# Designing a nanobody against CutA

The target is the divalent-cation tolerance protein CutA from Pseudomonadota.

Target sequence: MSGLVTLYVTCADHAEAESIARHLVAQHLAACANIWGGITSVYRWQGGIETGREVALLLKTRADLIDEASAAIRARHSYDVPCIVAWPIVGGDGDYCDWVAAETRKG

Starting nanobody, numbered sequentially along the chain: EVQLVESGGGLVQTGGSLRLSCTASGSILIFLRMGWYRQVPGTQYELVAGIIRKGVLIYEDSVKGRFTISRDNAKNTLYLQMNSLKPEDTGMYYCAGLLKRGNNDSWGQGTQVTVSS

Predicted starting complex, target first:
């Protein structure tokens, strides 16, 4: 196990995703972010199934930062209950993983 | 259904200022986020500045330091102060509000901002 995770976050639009990404990177709570526009979300709402458009935000960080990063994301997220979940990075390119670990250390 | 009405657009020279207002027919506190959007011709709307109910501000990079979003909850009004205007700021500006996840649920009619050389 690399000790790294991808945090998967859904946002209302690109501007929100970028605002969150820049904040997390600036605070060393994530090394980098990827933003995918135009995802389709399907969810239950008021007794029915609805479809909406959202933006996906993927952040690379250390597993031991999940709670701190999630709190920072939540604080800047427009939704009351945002999607913030972690996917384990089971392995990867060694230099890339080392870079992620290095960029998420304050100091 | 809350109605949003923008005002304050107009023609201004480069370097000038405008203040946009967006008055709601009811409480703006129902919105998870409100924002100012501009439409680039032939493309989709882009968020220029936003304010979430929690108070966090969001700005497009090109307007940081020049534009200021604010709200007056008692007057149910959202503002956009636009300073140091540039020709590339020209466009139709819309006020919009988000009630739930996904797309904005309420949109105003738009107000035109034109910045001349």
């Amino acid at each position: 196990m690399s000790g790294l995770v991808t945090l998967y976050v859904t946002c209302a639009d690109h501007a929100e995703a970028e605002s969150i990404a820049r904040h997390l990177v600036a605070q060393h709570l994530a090394a980098c972010a990827n933003i995918w526009g135009g995802i389709t979300s399907v969810y239950r709402w008021q007794g029915g199934i609805e479809t909406g458009r959202e933006v996906a935000l993927l952040l690379k960080t250390r597993a031991d930062l999940i709670d701190e990063a999630s709190a920072a994301i939540r604080a800047r997220h427009s939704y009351d209950v945002p999607c913030i979940v972690a996917w384990p990075i089971v392995g990867g390119d060694g230099d890339y993983c080392d870079w992620v670990a290095a960029e998420t250390r304050k100091g | 259904e809350v109605q949003l009405v923008e005002s304050g657009g107009g023609l201004v020279q480069t370097g000038g200022s405008l203040r946009l207002s967006c008055t709601a027919s009811g409480s703006i506190l129902i919105f998870l986020r409100m924002g100012w959007y501009r439409q680039v011709p032939g493309t989709q709307y882009e968020l220029v500045a936003g304010i979430i109910r929690k108070g966090v501000l969001i700005y497009e990079d090109s307007v940081k330091g020049r534009f200021t979003i604010s709200r007056d909850n008692a007057k149910n009004t959202l503002y956009l102060q636009m300073n140091s205007l540039k020709p590339e700021d020209t466009g139709m500006y819309y006020c919009a509000g988000l009630l739930k996840r996904g797309n904005n649920d309420s949109w105003g009619q738009g107000t035109q901002v034109t910045v001349s050389s």

All structures and binding changes here are computed predictions, not measurements.

1. Problem: Is the binder's CDR3 swap K100→P likely to gain or lose affinity? Solution: Likely to lose affinity. Lysine lies against target W45 and forms a salt bridge with target E50, while the mutant cannot be placed reliably. Proline lacks that reach and charge, and may distort the loop. The starting design remains the template, the best so far.

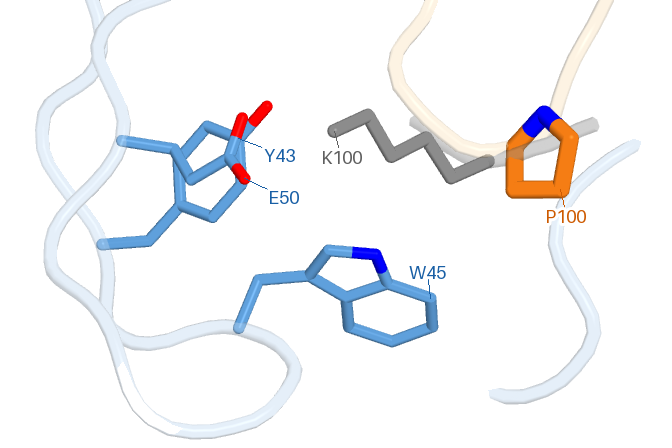
K100→P near target Y43, W45 and E50, with the old side chain gray, the new one orange and target residues blue. Here and below, any dashes link polar atoms that lie close in one sampled model; the description keeps to bonds found in a majority of the models.

2. Problem: Evaluate R33→N in CDR1: better binder, worse binder, or equivalent? Solution: A worse binder, by prediction. Arginine pairs with target D13 and rests on target S78. The mutant's placement is uncertain, but a short, neutral asparagine cannot supply that salt bridge.

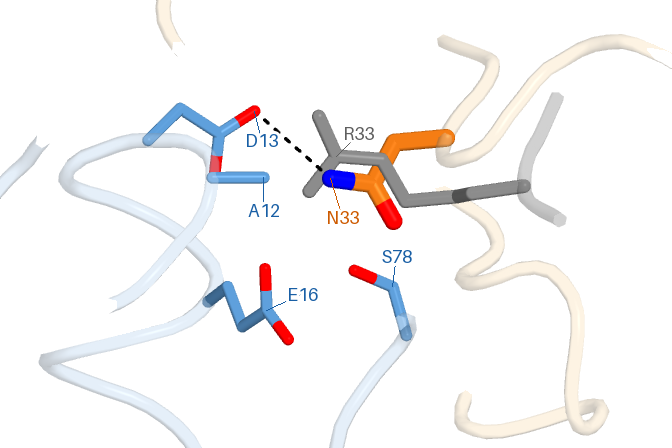
R33→N near target D13, E16 and S78.

3. Problem: Does G102→L in CDR3 represent an improvement in binding? Solution: No, a predicted regression. The glycine backbone hydrogen-bonds to target Y79. No dependable pose emerges with leucine, perhaps because a side chain crowds this close approach.

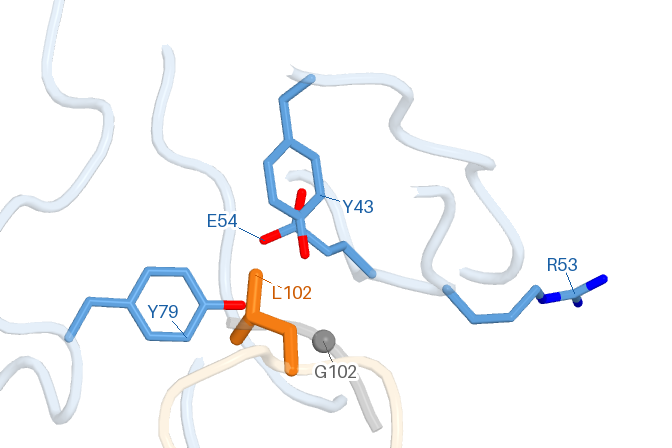
G102→L near target Y43, R53, E54 and Y79.

4. Problem: Would you expect G102→E to destabilise the complex? Solution: Yes, it is likely to be greatly destabilised. Again the model cannot settle on a pose. Two unlike replacements both do worse, suggesting that the backbone bond to target Y79 depends on glycine's small size or flexibility.

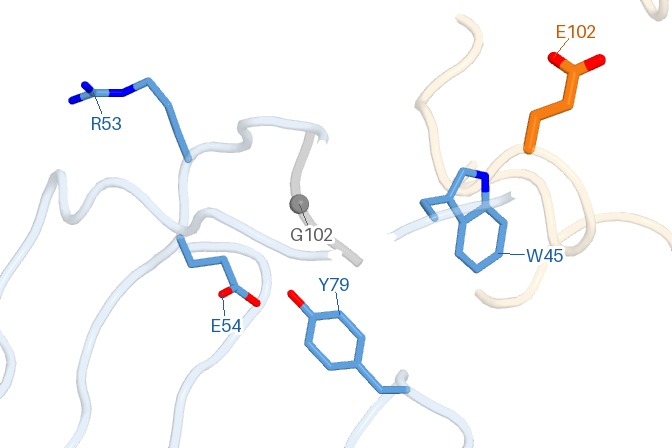
G102→E, laid onto the template's pose, near target W45, R53, E54 and Y79.

5. Problem: Does V56→I in CDR2 improve binding? Solution: No, it is predicted to be roughly neutral. Both side chains lean on R76 in a target helix, so the extra carbon appears to add little. The template keeps valine.

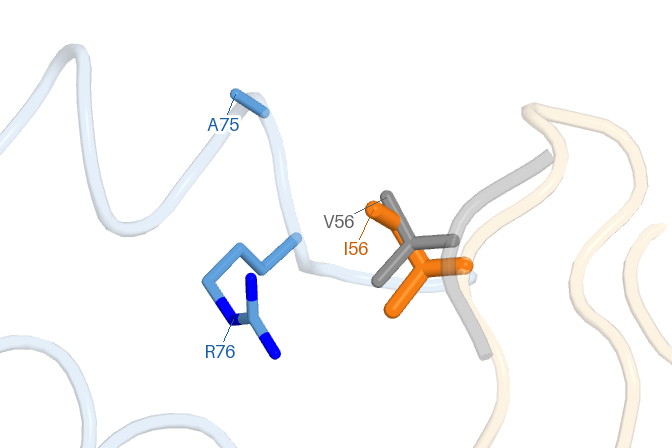
V56→I near target A75 and R76.

6. Problem: Is the K100→Y mutant likely to gain or lose affinity? Solution: Likely to gain affinity. Tyrosine gives up the salt bridge to target E50 but touches target Y43 as well as W45. Binder N103 also gains a hydrogen bond to the backbone of target R53. A ring seems to suit this aromatic patch better than a charge does, and Y100 joins the template.

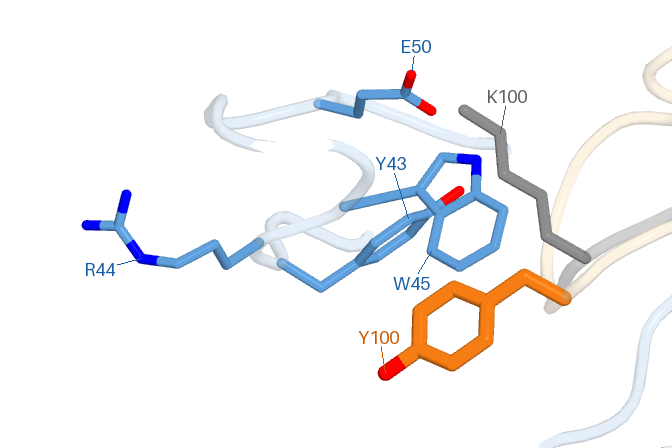
K100→Y near target Y43, W45 and E50.

7. Problem: Evaluate L32→V in CDR1: better binder, worse binder, or equivalent? Solution: A better binder, the model predicts. Leucine contacts target Y79 and D80, whereas valine sits against S78 in the same loop, and binder I52 adds contact with target H77. The shorter side chain may let this target loop nestle more comfortably. V32 is carried forward.

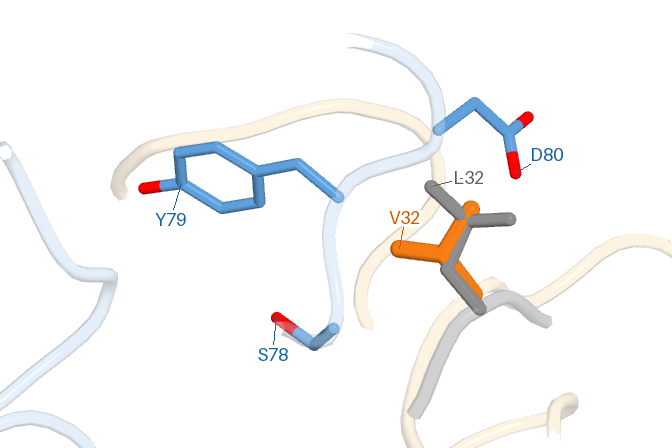
L32→V near target S78, Y79 and D80.

8. Problem: Does L99→F in CDR3 represent an improvement in binding? Solution: No, a computed regression. Leucine only grazes target W45, and phenylalanine holds no consistent contact with the target. So small a difference in contacts does not explain the decline.

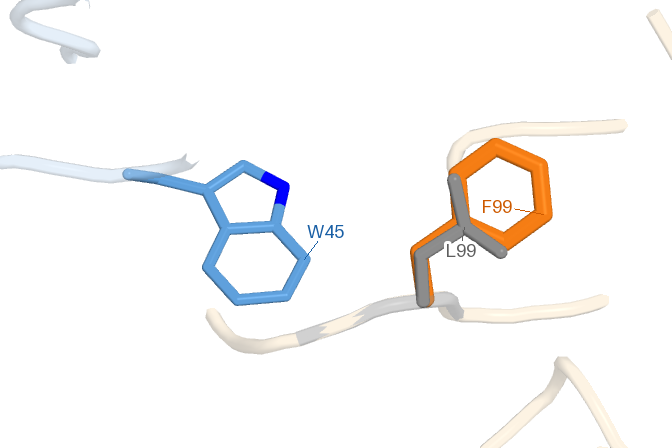
L99→F near target W45.

9. Problem: Would you expect the CDR2 swaps I52→S, V56→F and I58→G together to destabilise the complex? Solution: No, it is likely stabilised. Position 52 keeps target S78 but loses H77, position 56 stays on target R76, and position 58 goes from packing against target A15 and E16 to just brushing A15. Binder R33 gains a salt bridge to target E16 and a hydrogen bond to target S78, while binder L47 shifts from target A15 to D13. These gains may outweigh two lost links, from binder K54 to the target Y79 backbone and from binder D61 to target R22. This mutant cannot single out one swap for credit, and all three enter the template.

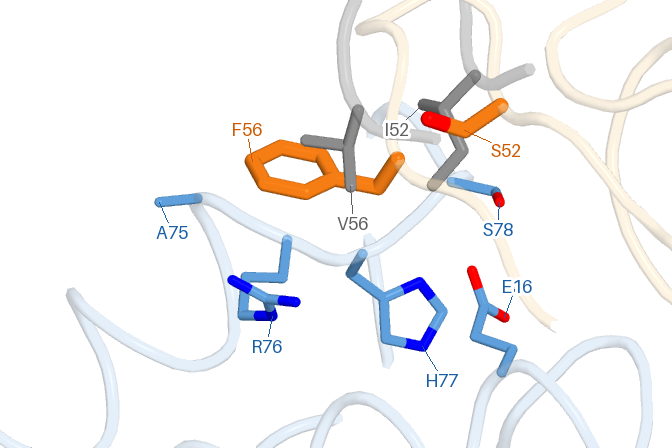
I52→S and V56→F near target E16, R76, H77 and S78.

10. Problem: Does R33→T improve binding? Solution: No, it makes predicted binding far worse. Threonine touches and hydrogen-bonds to target D13, but arginine's salt bridges to target D13 and E16 and its hold on S78 are gone. Despite some new contacts elsewhere, binder S52 lets go of target S78, and binder L98 and G102 lose target Y79. As with asparagine, polarity seems a poor substitute for length and charge.

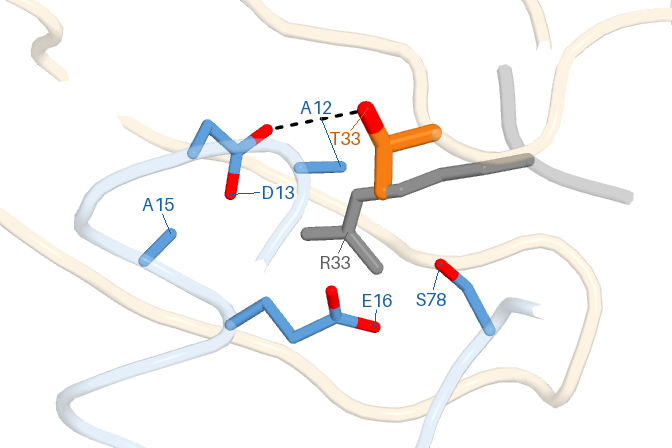
R33→T near target D13, E16 and S78.

11. Problem: Is the CDR3 mutant L98→Y likely to gain or lose affinity? Solution: Likely to lose a great deal. Leucine nestles against target Y79, and the mutant yields no trustworthy pose. The larger, more rigid tyrosine may not fit there.

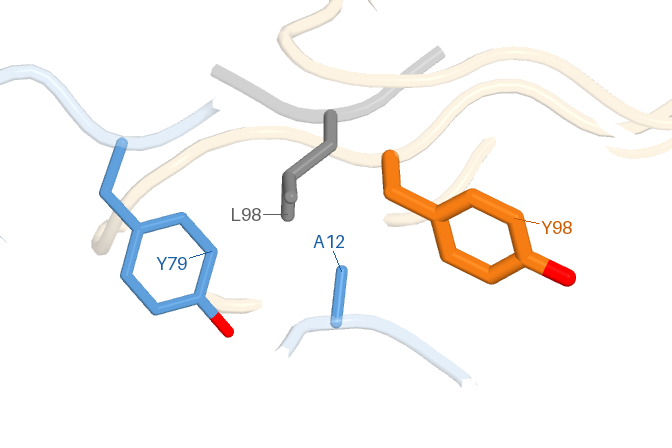
L98→Y near target A12 and Y79.

12. Problem: Evaluate R53→F in the binder's CDR2: better binder, worse binder, or equivalent? Solution: A far worse binder, by prediction. Arginine forms a salt bridge with target D80, which phenylalanine cannot make. The mutant's arrangement is unclear, but the missing charge pair is a plausible cause.

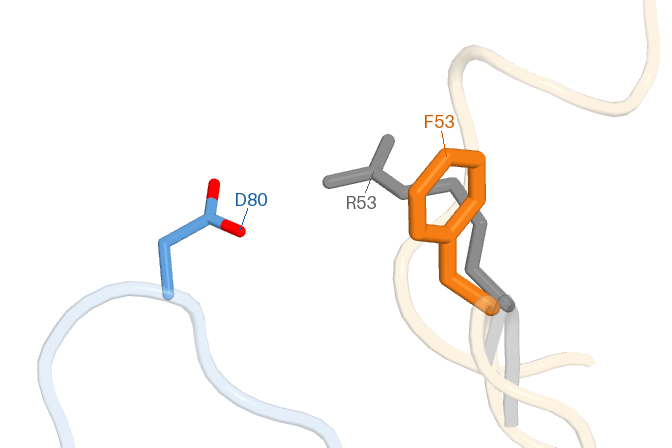
Binder R53→F, laid onto the template's pose, near target D80.

13. Problem: Does Y59→R in CDR2 represent an improvement in binding? Solution: No, a large predicted regression. Tyrosine hardly reaches target A15. Arginine forms a salt bridge with target E18 but also presses against the like-charged target R22. Although a few contacts appear elsewhere, binder R33 loses target E16 and S78. Repulsion and that disruption probably cost more than the new bridge returns.

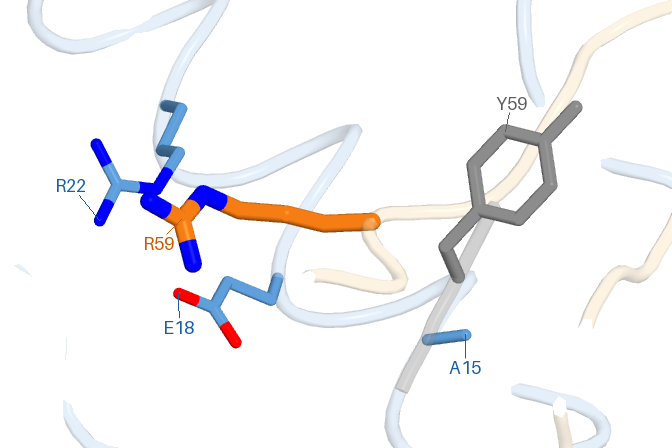
Y59→R near target A15, E18 and R22.

14. Problem: Would you expect G58→I, restoring the original residue, to destabilise the complex? Solution: Yes, it is likely to be strongly destabilised. Where glycine skims target A15, isoleucine meets target S19. Binder K54 regains the target Y79 backbone, but binder R33 loses its bridge to target E16 and its hydrogen bond to S78, and binder L47 leaves target D13. This lone reversal shows that G58 matters in the current template, perhaps by leaving room for R33 to engage.

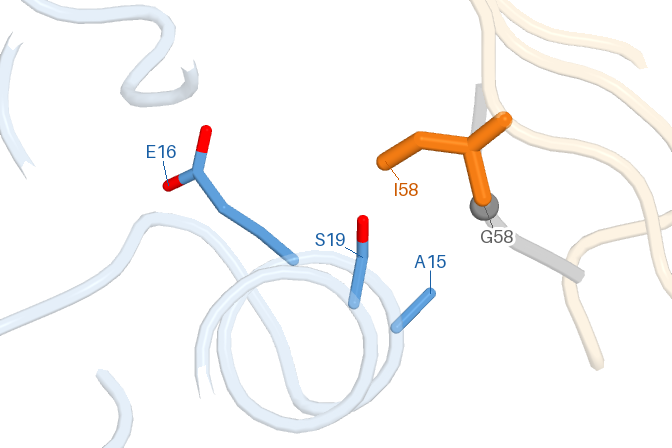
G58→I near target A15, E16 and S19.

15. Problem: Do R101→W, N103→H and D105→I together in CDR3 improve binding? Solution: No, they make modelled binding far worse. Tryptophan still lies against target Y43 and Y79, but position 101 loses its hydrogen bonds to target Y43 and the V81 backbone. Histidine keeps the bond to the target T51 backbone and drops the one to target R53. Position 105 loses a faint touch on target W45, and binder V32 and L98 lose their packing too. The missing hydrogen bonds may be responsible, though no single swap can be blamed.

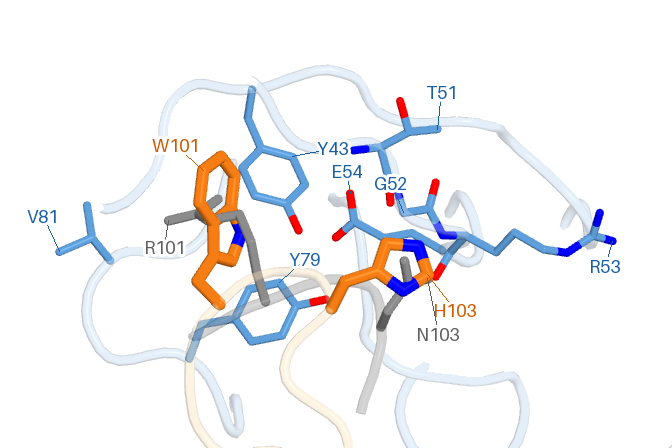
R101→W and N103→H near target Y43, T51, R53, Y79 and V81.

16. Problem: Is the G58→R mutant likely to gain or lose affinity? Solution: Likely to lose affinity, by a wide margin. In place of glycine's light touch on target A15, arginine lies against target E16 without forming a salt bridge. Binder R33, L47 and K54 change contacts just as they do with isoleucine, which points to bulk as the trouble.

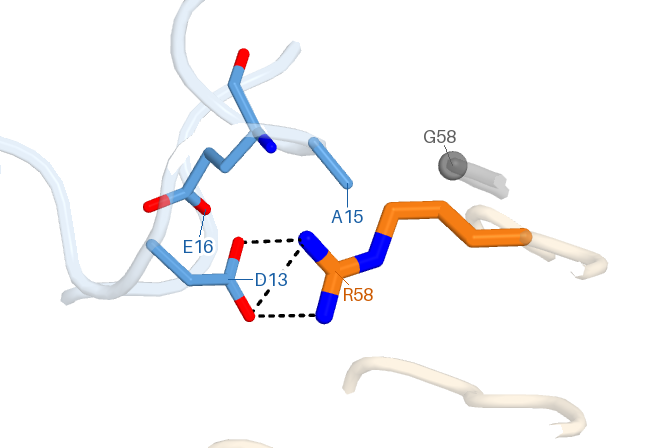
G58→R near target D13, A15 and E16.

The best design is mutant 9, which carries L32→V, I52→S, V56→F, I58→G and K100→Y. It is predicted to bind far better than the start, with a confidently modelled interface.

Final sequence: EVQLVESGGGLVQTGGSLRLSCTASGSILIFVRMGWYRQVPGTQYELVAGISRKGFLGYEDSVKGRFTISRDNAKNTLYLQMNSLKPEDTGMYYCAGLLYRGNNDSWGQGTQVTVSS

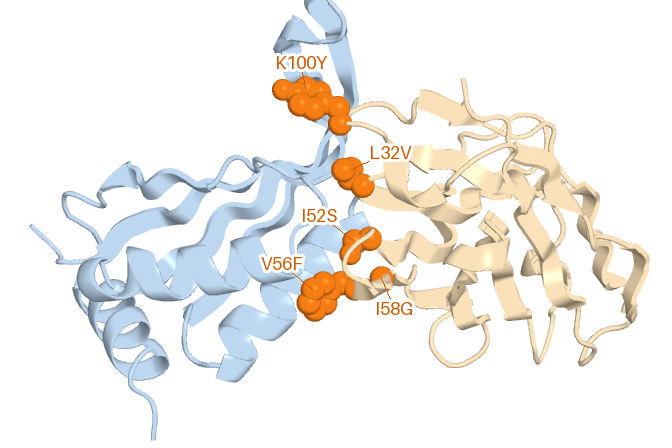
The final complex, with the target pale blue, the binder pale orange and side chains that differ from the start as orange spheres.

Against CutA, the predictions favor arginines at binder positions 33 and 53, the first facing target D13 and E16 and the second facing target D80. Around the target's aromatic Y43, W45 and Y79, they favor a binder with leucines at 98 and 99, tyrosine at 100, glycine at 102 and, less certainly, the hydrogen-bonding R101 and N103. Small residues suit two other binder positions: valine at 32, beside target S78, and glycine at 58, beside the target helix bearing A15 and E16. Binder S52 and F56 are supported only as part of a group.

The predictions argue against adding bulk at binder positions 58, 98, 99 or 102, removing the charge at 33 or 53, placing proline at 100, or putting arginine at 59 next to target R22.